An antibody Fv against a PepSY domain-containing protein

An isoleucine on a loop of the target, a PepSY domain-containing protein from Pasteurella atlantica, reaches between the two chains of the starting Fv. Every structure and binding outcome here is a computational estimate, and none has been measured.

Target: MEEGDLAGSIKVVEKFSTEKAMLNRIWNLKEVQASNQYVVNKSNGKRKLKLLISKSPSKKENTDYCIKVVEDNGTNYVTHYNFVIYPESGKIMYLDVITGEEIELTDWRKSQDQ

Starting design: VH: EVQLVESGGGLVQPGGSLRLSCAASGFDIDDYSMHWVRQAPGKGLEWVASILAGRSAKSYADSVKGRFTISADTSKNTAYLQMNSLRAEDTAVYYCARALQGYRVTGSGAGLAYWGQGTLVTVSS VL: DIQMTQSPSSLSASVGDRVTITCRASQSIGNYLAWYQQKPGKAPKLLIYSADKLQSGVPSRFSGSRSGTDFTLTISSLQPEDFATYYCQQGRFNAITFGQGTKVEIK

Predicted starting complex, target first:
């Protein structure tokens, strides 16, 4: 039994578990997995994607995580995706840096198929 | 009054590095997306990079990924473009620009309402 | 990768003429399109945002419209100060793309 059997008893463990769970959810997105496989393939296994929490909830008005999906090319981080995840609802949004808008994953995915 | 002032341009050899600054006043850069757009002599506009400092998020044109880094120092209300491994084709006037509306306002589109006057970067032997 | 095809690349017109410039997006971008005017030695100036909304301080002779992935900037009665280069710009899906520009010359 993973996280669930201790969730009610240990607040510090819950915080780490929440962040780890959010990272796992982003990592398991099909677009992230596909991009990682592409990077691994083109680098002959020398590089892979990483996840960074670039902003976590710290204020009442800001209850979301901003998570970057990056490639470490040995000298710089190259950002592939920016996501927003809301831990209370479990909602994941694609973050558009140009407009600042959060786009529903389903809408973003539809735009990629056109 | 919204103002953007670019600085840090100059002459640099290929392979060199340069850091551009965009000093902003009249608004908090934490509330808006900030953009670098360049224009080579006699050419059109080319987007370079964007930052949404309030969400700690960045985006880059393919032509500069891995070489350029956009950043912001919200305590100085200044955006930066660190340019490494410069090439002759990076020669351009570099403009800093701000989005029309703050990032929490939806539906305003992707218009860039405020621009600096630009700073010239010349990459030449 | 969204490409913007702008036409024409240049045009000459007389004061008072109706001028039309078009951009076509390579895929759907909704209303995430802007138009800019740029005069020599100056930064671009935003004219139209959200495809058809006039920016504050821009004369009403400028207008924008959209039909699918085709976008149009219209100057209803060209004035001497409208001599400039015009750019369209898309900003959907985490990237910005400009059209190649249209130089408008006054006869």
């Amino acid at each position: 039994m993973e996280e669930g059997d201790l969730a009610g008893s240990i607040k510090v463990v819950e915080k780490f578990s929440t962040e780890k769970a959010m990272l796992n959810r982003i990592w398991n997105l099909k677009e992230v997995q596909a991009s990682n496989q592409y990077v691994v393939n083109k680098s002959n296994g020398k590089r892979k994607l990483k996840l960074l929490i670039s902003k976590s909830p710290s204020k009442k008005e800001n209850t979301d995580y901003c998570i970057k999906v990056v490639e470490d090319n040995g000298t710089n981080y190259v950002t592939h995706y920016n996501f927003v995840i809301y831990p209370e609802s479990g909602k994941i949004m694609y973050l558009d840096v140009i407009t600042g808008e959060e786009i529903e994953l389903t809408d973003w995915r539809k735009s990629q198929d056109q | 009054e919204v103002q953007l002032v670019e600085s840090g341009g100059g002459l640099v050899q290929p392979g060199g590095s340069l850091r551009l600054s965009c000093a902003a006043s009249g608004f908090d850069i934490d509330d808006y997306s900030m953009h670098w757009v360049r224009q080579a002599p006699g050419k059109g506009l080319e987007w370079v990079a964007s930052i949404l400092a309030g969400r700690s998020a960045k985006s880059y044109a393919d032509s500069v990924k891995g070489r350029f880094t956009i950043s912001a120092d919200t305590s100085k209300n200044t955006a930066y473009l660190q340019m490494n491994s410069l090439r002759a084709e990076d020669t351009a006037v570099y403009y800093c620009a701000r989005a029309l509306q703050g990032y929490r306002v939806t539906g305003s589109g992707a218009g860039l309402a405020y621009w600096g006057q630009g700073t010239l970067v010349t990459v030449s032997s | 990768d969204i490409q913007m095809t702008q036409s024409p690349s240049s045009l000459s017109a007389s004061v008072g003429d109706r001028v039309t410039i078009t951009c076509r997006a390579s895929q759907s971008i909704g209303n995430y399109l802007a138009w800019y005017q740029q005069k020599p030695g100056k930064a671009p100036k935003l004219l139209i945002y959200s495809a058809d909304k006039l920016q504050s301080g821009v004369p009403s002779r400028f207008s924008g419209s959209r039909s699918g992935t085709d976008f149009t900037l219209t100057i209803s009665s060209l004035q001497p100060e409208d001599f400039a280069t015009y750019y369209c710009q898309q900003g959907r899906f985490n990237a910005i793309t400009f059209g190649q520009g249209t130089k408008v010359e006054i006869k």

Numbering is sequential along each chain. Binder residues are marked VH or VL, and unmarked residues belong to the target. That isoleucine, Ile98, rests against VH His35, VH Trp47 and VL Ile96. Each mutant is made from, and compared with, the parent sequence, meaning the best design so far.

VH Gly109Ser likely leaves complex formation unaffected in the prediction. Both residues only graze Thr99 from CDR-H3, so the hydroxyl adds little, and losing the backbone hydrogen bond from VH Gly107 to Glu101 carries no evident cost. The parent sequence stays.

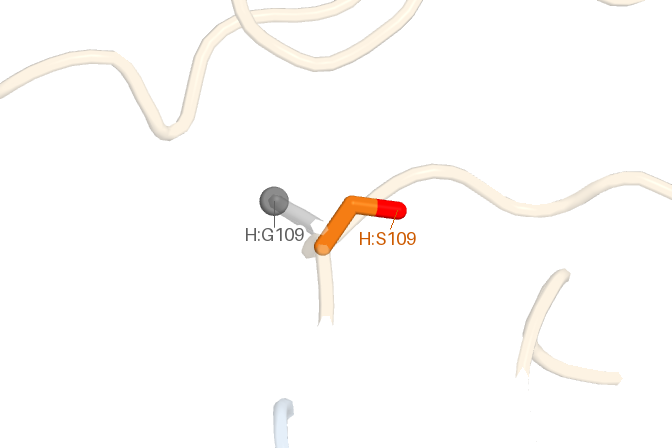
VH Gly109Ser, with no target residue near enough to draw; close-ups show the old side chain in gray, the new in orange and target residues in blue. The close-ups each come from a single predicted structure, whose polar contacts are dashed; the description keeps to bonds found in a majority of the models.

For the VH Ser56Asp mutant, modelled binding probably improves. The CDR-H2 serine only brushes Ser54 and Lys68, whereas aspartate forms a salt bridge with Lys68. Giving that positive charge a partner plausibly explains the gain, and this mutant becomes the parent sequence.

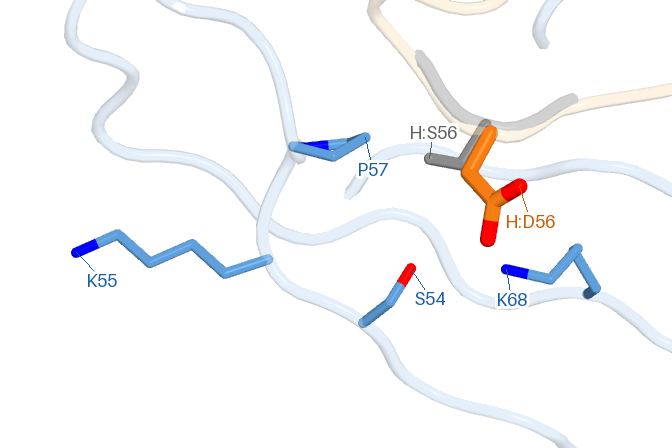
VH Ser56Asp with Ser54, Lys55, Pro57 and Lys68.

VL Tyr32Thr appears to impair predicted binding. The CDR-L1 tyrosine lies against Thr99 and Glu101 and hydrogen bonds to the glutamate. Threonine also has a hydroxyl but seems too short, making no lasting contact. The bridge to Lys68 goes too, and the tyrosine is kept.

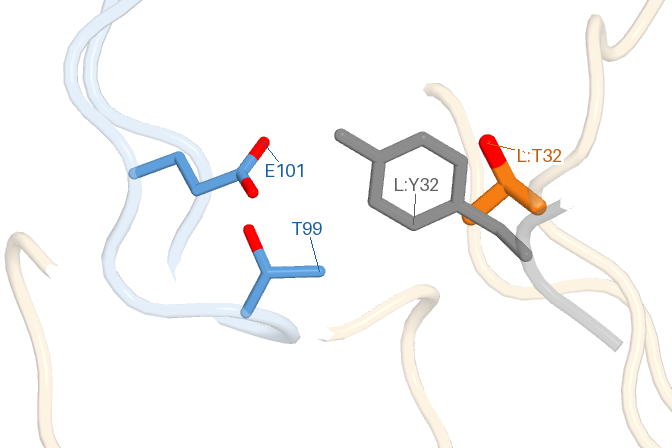
VL Tyr32Thr with Thr99 and Glu101.

All told, the VH Arg104Gln mutant is predicted to bind about as well as the parent sequence, which stays. This CDR-H3 arginine only skims Asn62, and glutamine finds no steady partner. The Lys68 bridge disappears here as well, so its absence from a model need not signal a penalty.

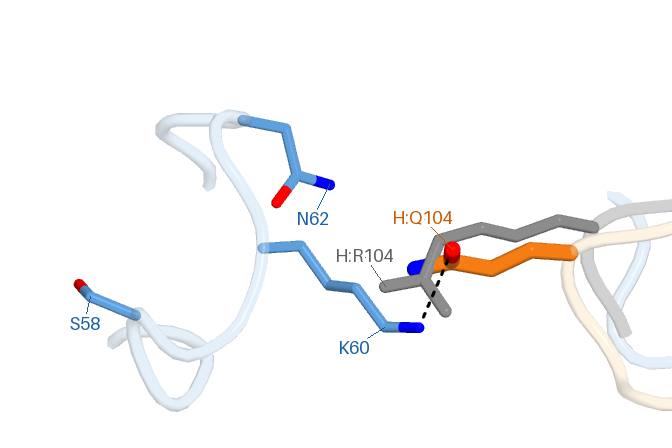
VH Arg104Gln with Ser58, Lys60 and Asn62.

Together, VL Ser28Arg and VL Gly91Val are expected to lower affinity. Arginine in CDR-L1 now leans on Gln114 and valine in CDR-L3 on Ile98 and Thr99, where the old residues hardly reached. VH gains polar contacts with Val97, Glu101 and Glu102 but loses its hold on Lys68 and Asn82. This mutant cannot separate the two swaps, and neither is kept.

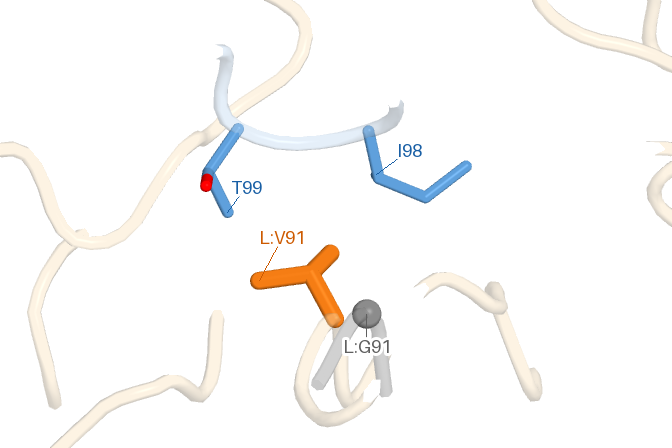
VL Gly91Val with Ile98 and Thr99.

The VH Ser50Phe mutation is predicted to compromise affinity severely. Serine sits at the base of CDR-H2, just touching Val97 and Ile98, and with phenylalanine the complex no longer settles into a reliable arrangement. The ring probably takes space the target loop needs, so serine stays.

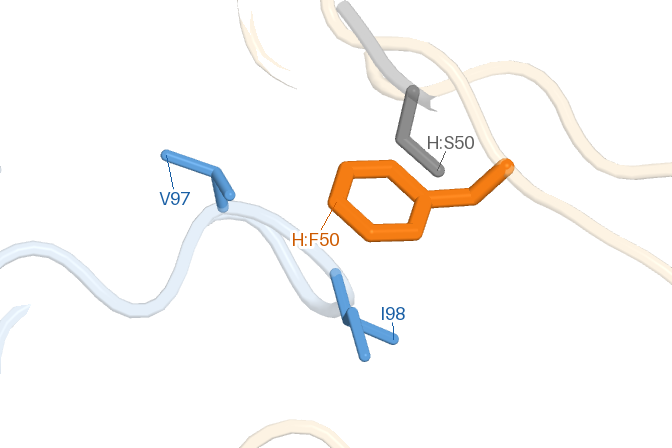
VH Ser50Phe with Val97 and Ile98.

VL Ile96Phe likely disfavors formation of the modelled complex and is dropped. Both side chains press on Ile98 from CDR-L3, and VH Arg104 even gains a salt bridge to Glu102. The contacts do not explain the decline, though a flat ring may fit here less well than a branched chain.

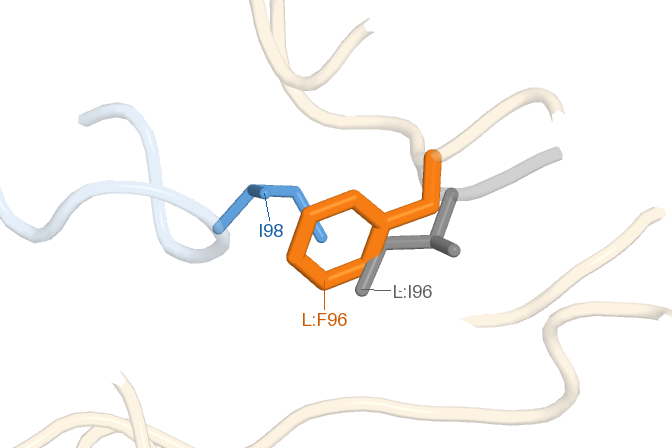
VL Ile96Phe with Ile98.

For the mutant combining VH Tyr103Phe and VL Ile96Asp, predicted binding probably deteriorates. Phenylalanine in CDR-H3 covers Gly100 as tyrosine did, and aspartate still meets Ile98. Contacts appear at Leu95, Glu101 and Glu102, while those at Lys68 and Asn82 vanish. A charge against hydrophobic Ile98 is the natural suspect, but neither swap is tested alone, and both are discarded.

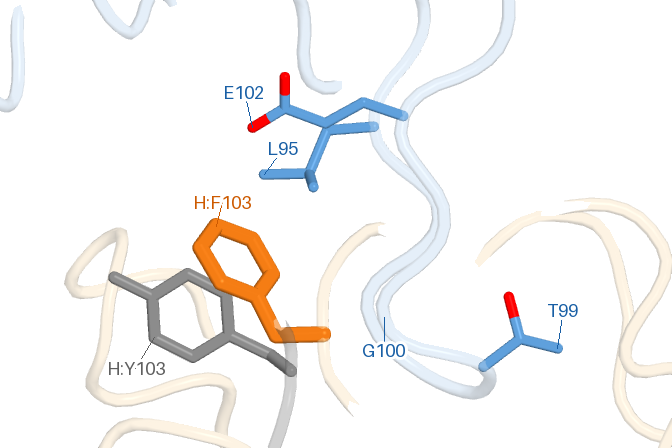
VH Tyr103Phe with Leu95, Thr99, Gly100 and Glu102.

VL Gly91Val by itself appears to weaken computed binding. Glycine lies lightly beside Asp96, Ile98 and Thr99, while valine bears on Ile98, and CDR-H2 loses its bridge to Lys68 and its packing against Asn82. The added bulk may nudge the target out of place, and could account for the earlier result with VL Ser28Arg. Glycine stays.

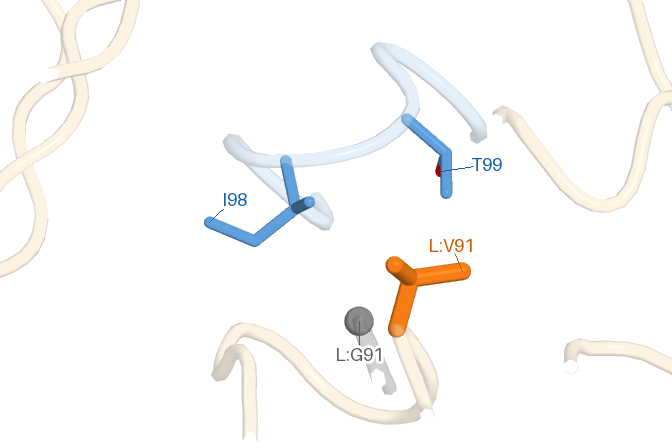
VL Gly91Val with Ile98 and Thr99.

Overall, the VH Lys58Met mutant is predicted to bind more strongly, and it becomes the parent sequence. Both residues hydrogen bond to Asn82 through their CDR-H2 backbone, so the contacts offer no explanation. Removing a positive charge in the neighborhood of Lys68 may help.

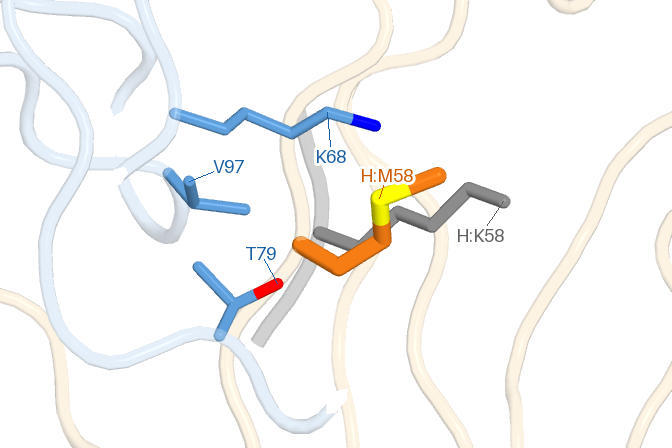
VH Lys58Met with Lys68, Thr79 and Val97.

VL Asn94Arg is expected to lower affinity sharply. This CDR-L3 asparagine hydrogen bonds to Tyr94 and the Val97 backbone, binds Asp96 through its own backbone, and nestles against all three. Arginine merely brushes Tyr94, Ile98 and Gln112, apparently unable to reproduce that close network in this parent sequence. The swap is not kept.

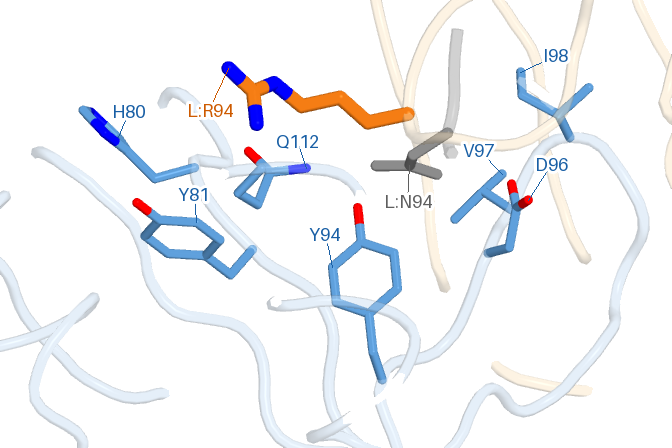
VL Asn94Arg with His80, Tyr81, Tyr94, Asp96, Val97, Ile98 and Gln112.

The paired VH Tyr103Arg and VL Phe93Gly mutations boost predicted affinity. Arginine keeps the tyrosine's contact with Gly100 and adds a hydrogen bond to Ser58 and a salt bridge to Glu61. Glycine in CDR-L3 gives up the phenylalanine's packing on Ile103 and Ser111 and its backbone bond to Asp96.

The Fv also shifts on the target, bringing VH Asp28 into a salt bridge with Lys60 and VH Asp30 against Ser58, while VH Ser33 leaves the Ile98 backbone and CDR-H2 slips off Ser54 and Asn82. Charge pairing with the Ser58–Glu61 loop may outweigh the losses, but neither swap can be credited alone. Both enter the parent sequence.

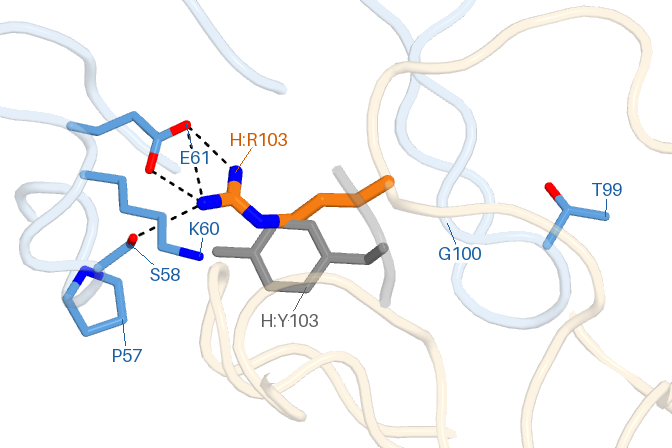
VH Tyr103Arg with Pro57, Ser58, Lys60, Glu61, Thr99 and Gly100.

VL Asn94Arg, made in this new parent sequence, likely leaves modelled complex formation unaffected. The asparagine's bonds to Tyr94 and Val97 go, but arginine lies against His80 and hydrogen bonds to its backbone, while the VL Gly93 backbone picks up Asp96 and Val97. The neighboring glycine or the shifted pose may make room for a swap that was costly before. With no gain, asparagine stays.

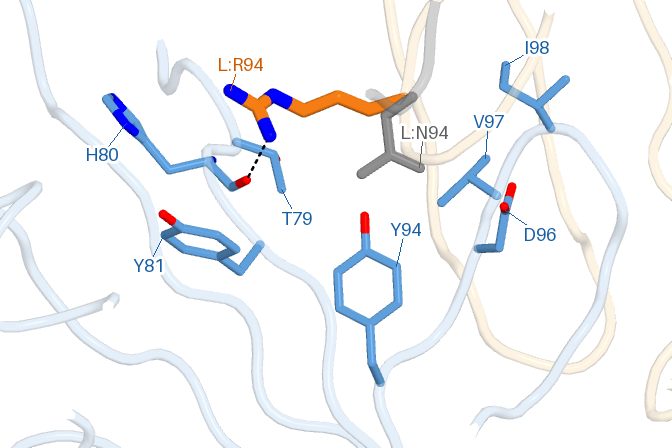
VL Asn94Arg with Thr79, His80, Tyr81, Tyr94, Asp96, Val97 and Ile98.

For the VL Gly91Ser mutant, computed binding probably deteriorates. Serine, like glycine, only grazes Asp96 and Ile98, and it also brushes Thr99. Across the interface, VH Ser33 trades its bonds to the Val97 and Gly100 backbone for one to Ile98, and VH His35 loses its bond to Ile98, despite new VH packing on Val97 and Glu101. As with valine, a side chain here seems to disturb the seating of the loop, so glycine remains.

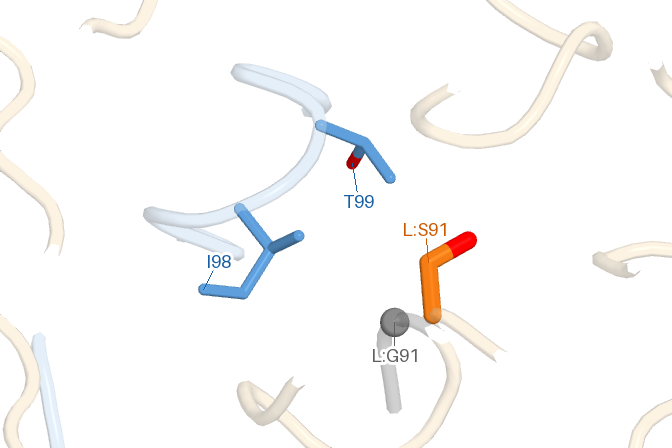
VL Gly91Ser with Ile98 and Thr99.

VH Ser33Thr with VL Asn94Arg appears to have no real effect on predicted binding. Threonine in CDR-H1 keeps the bond to the Val97 backbone, loses the one to Gly100 and adds packing on Ile98. Arginine gives up the asparagine's bonds and only skims His80 and Ile98, while VH Leu52 comes off Gly100. Since the arginine was neutral alone, threonine seems tolerated beside it, but neither swap is kept.

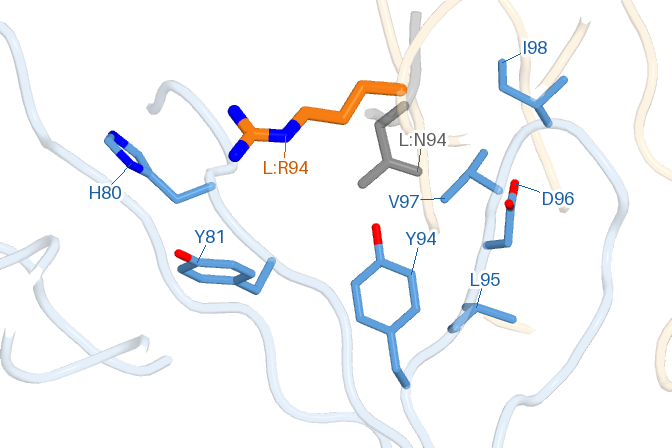
VL Asn94Arg with His80, Tyr81, Tyr94, Leu95, Asp96, Val97 and Ile98.

The best design carries VH Ser56Asp, VH Lys58Met, VH Tyr103Arg and VL Phe93Gly. Its interface is confidently modelled, and it is predicted to bind far better than the starting design.

Final design: VH: EVQLVESGGGLVQPGGSLRLSCAASGFDIDDYSMHWVRQAPGKGLEWVASILAGRDAMSYADSVKGRFTISADTSKNTAYLQMNSLRAEDTAVYYCARALQGRRVTGSGAGLAYWGQGTLVTVSS VL: DIQMTQSPSSLSASVGDRVTITCRASQSIGNYLAWYQQKPGKAPKLLIYSADKLQSGVPSRFSGSRSGTDFTLTISSLQPEDFATYYCQQGRGNAITFGQGTKVEIK

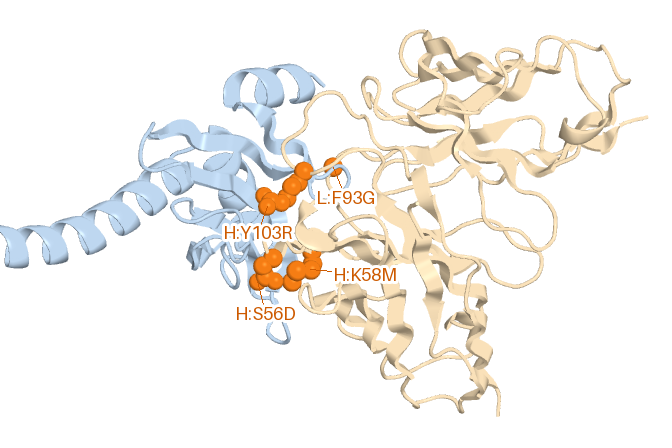
The whole final complex, with the target pale blue, the binder pale orange and side chains that differ from the start as orange spheres.

The predictions favor a close, uncrowded seat for the loop around Ile98. VH His35, VH Trp47 and aliphatic VL Ile96 surround the isoleucine, while small polar side chains at VH 33 and VL 94 bond to the loop's backbone. VL Tyr32 supplies the reach needed for Thr99 and Glu101.

Around this center they favor complementary charges: VH Asp56 for Lys68, VH Asp28 and VH Asp31 for Lys60, and VH Arg55, VH Arg103 and VH Arg104 for the acidic patch of Glu61, Asp64 and Glu102. Most of these pairings are seen in the model without being tested singly. Methionine is preferred to lysine at VH 58, and VH Arg103 is supported only together with VL Gly93.

The predictions argue against a bulky ring at VH 50, even a small side chain at VL 91, a short residue at VL 32, and phenylalanine or probably a negative charge at VL 96. Arginine at VL 94 is at best neutral and can be very costly, so asparagine is the favored choice.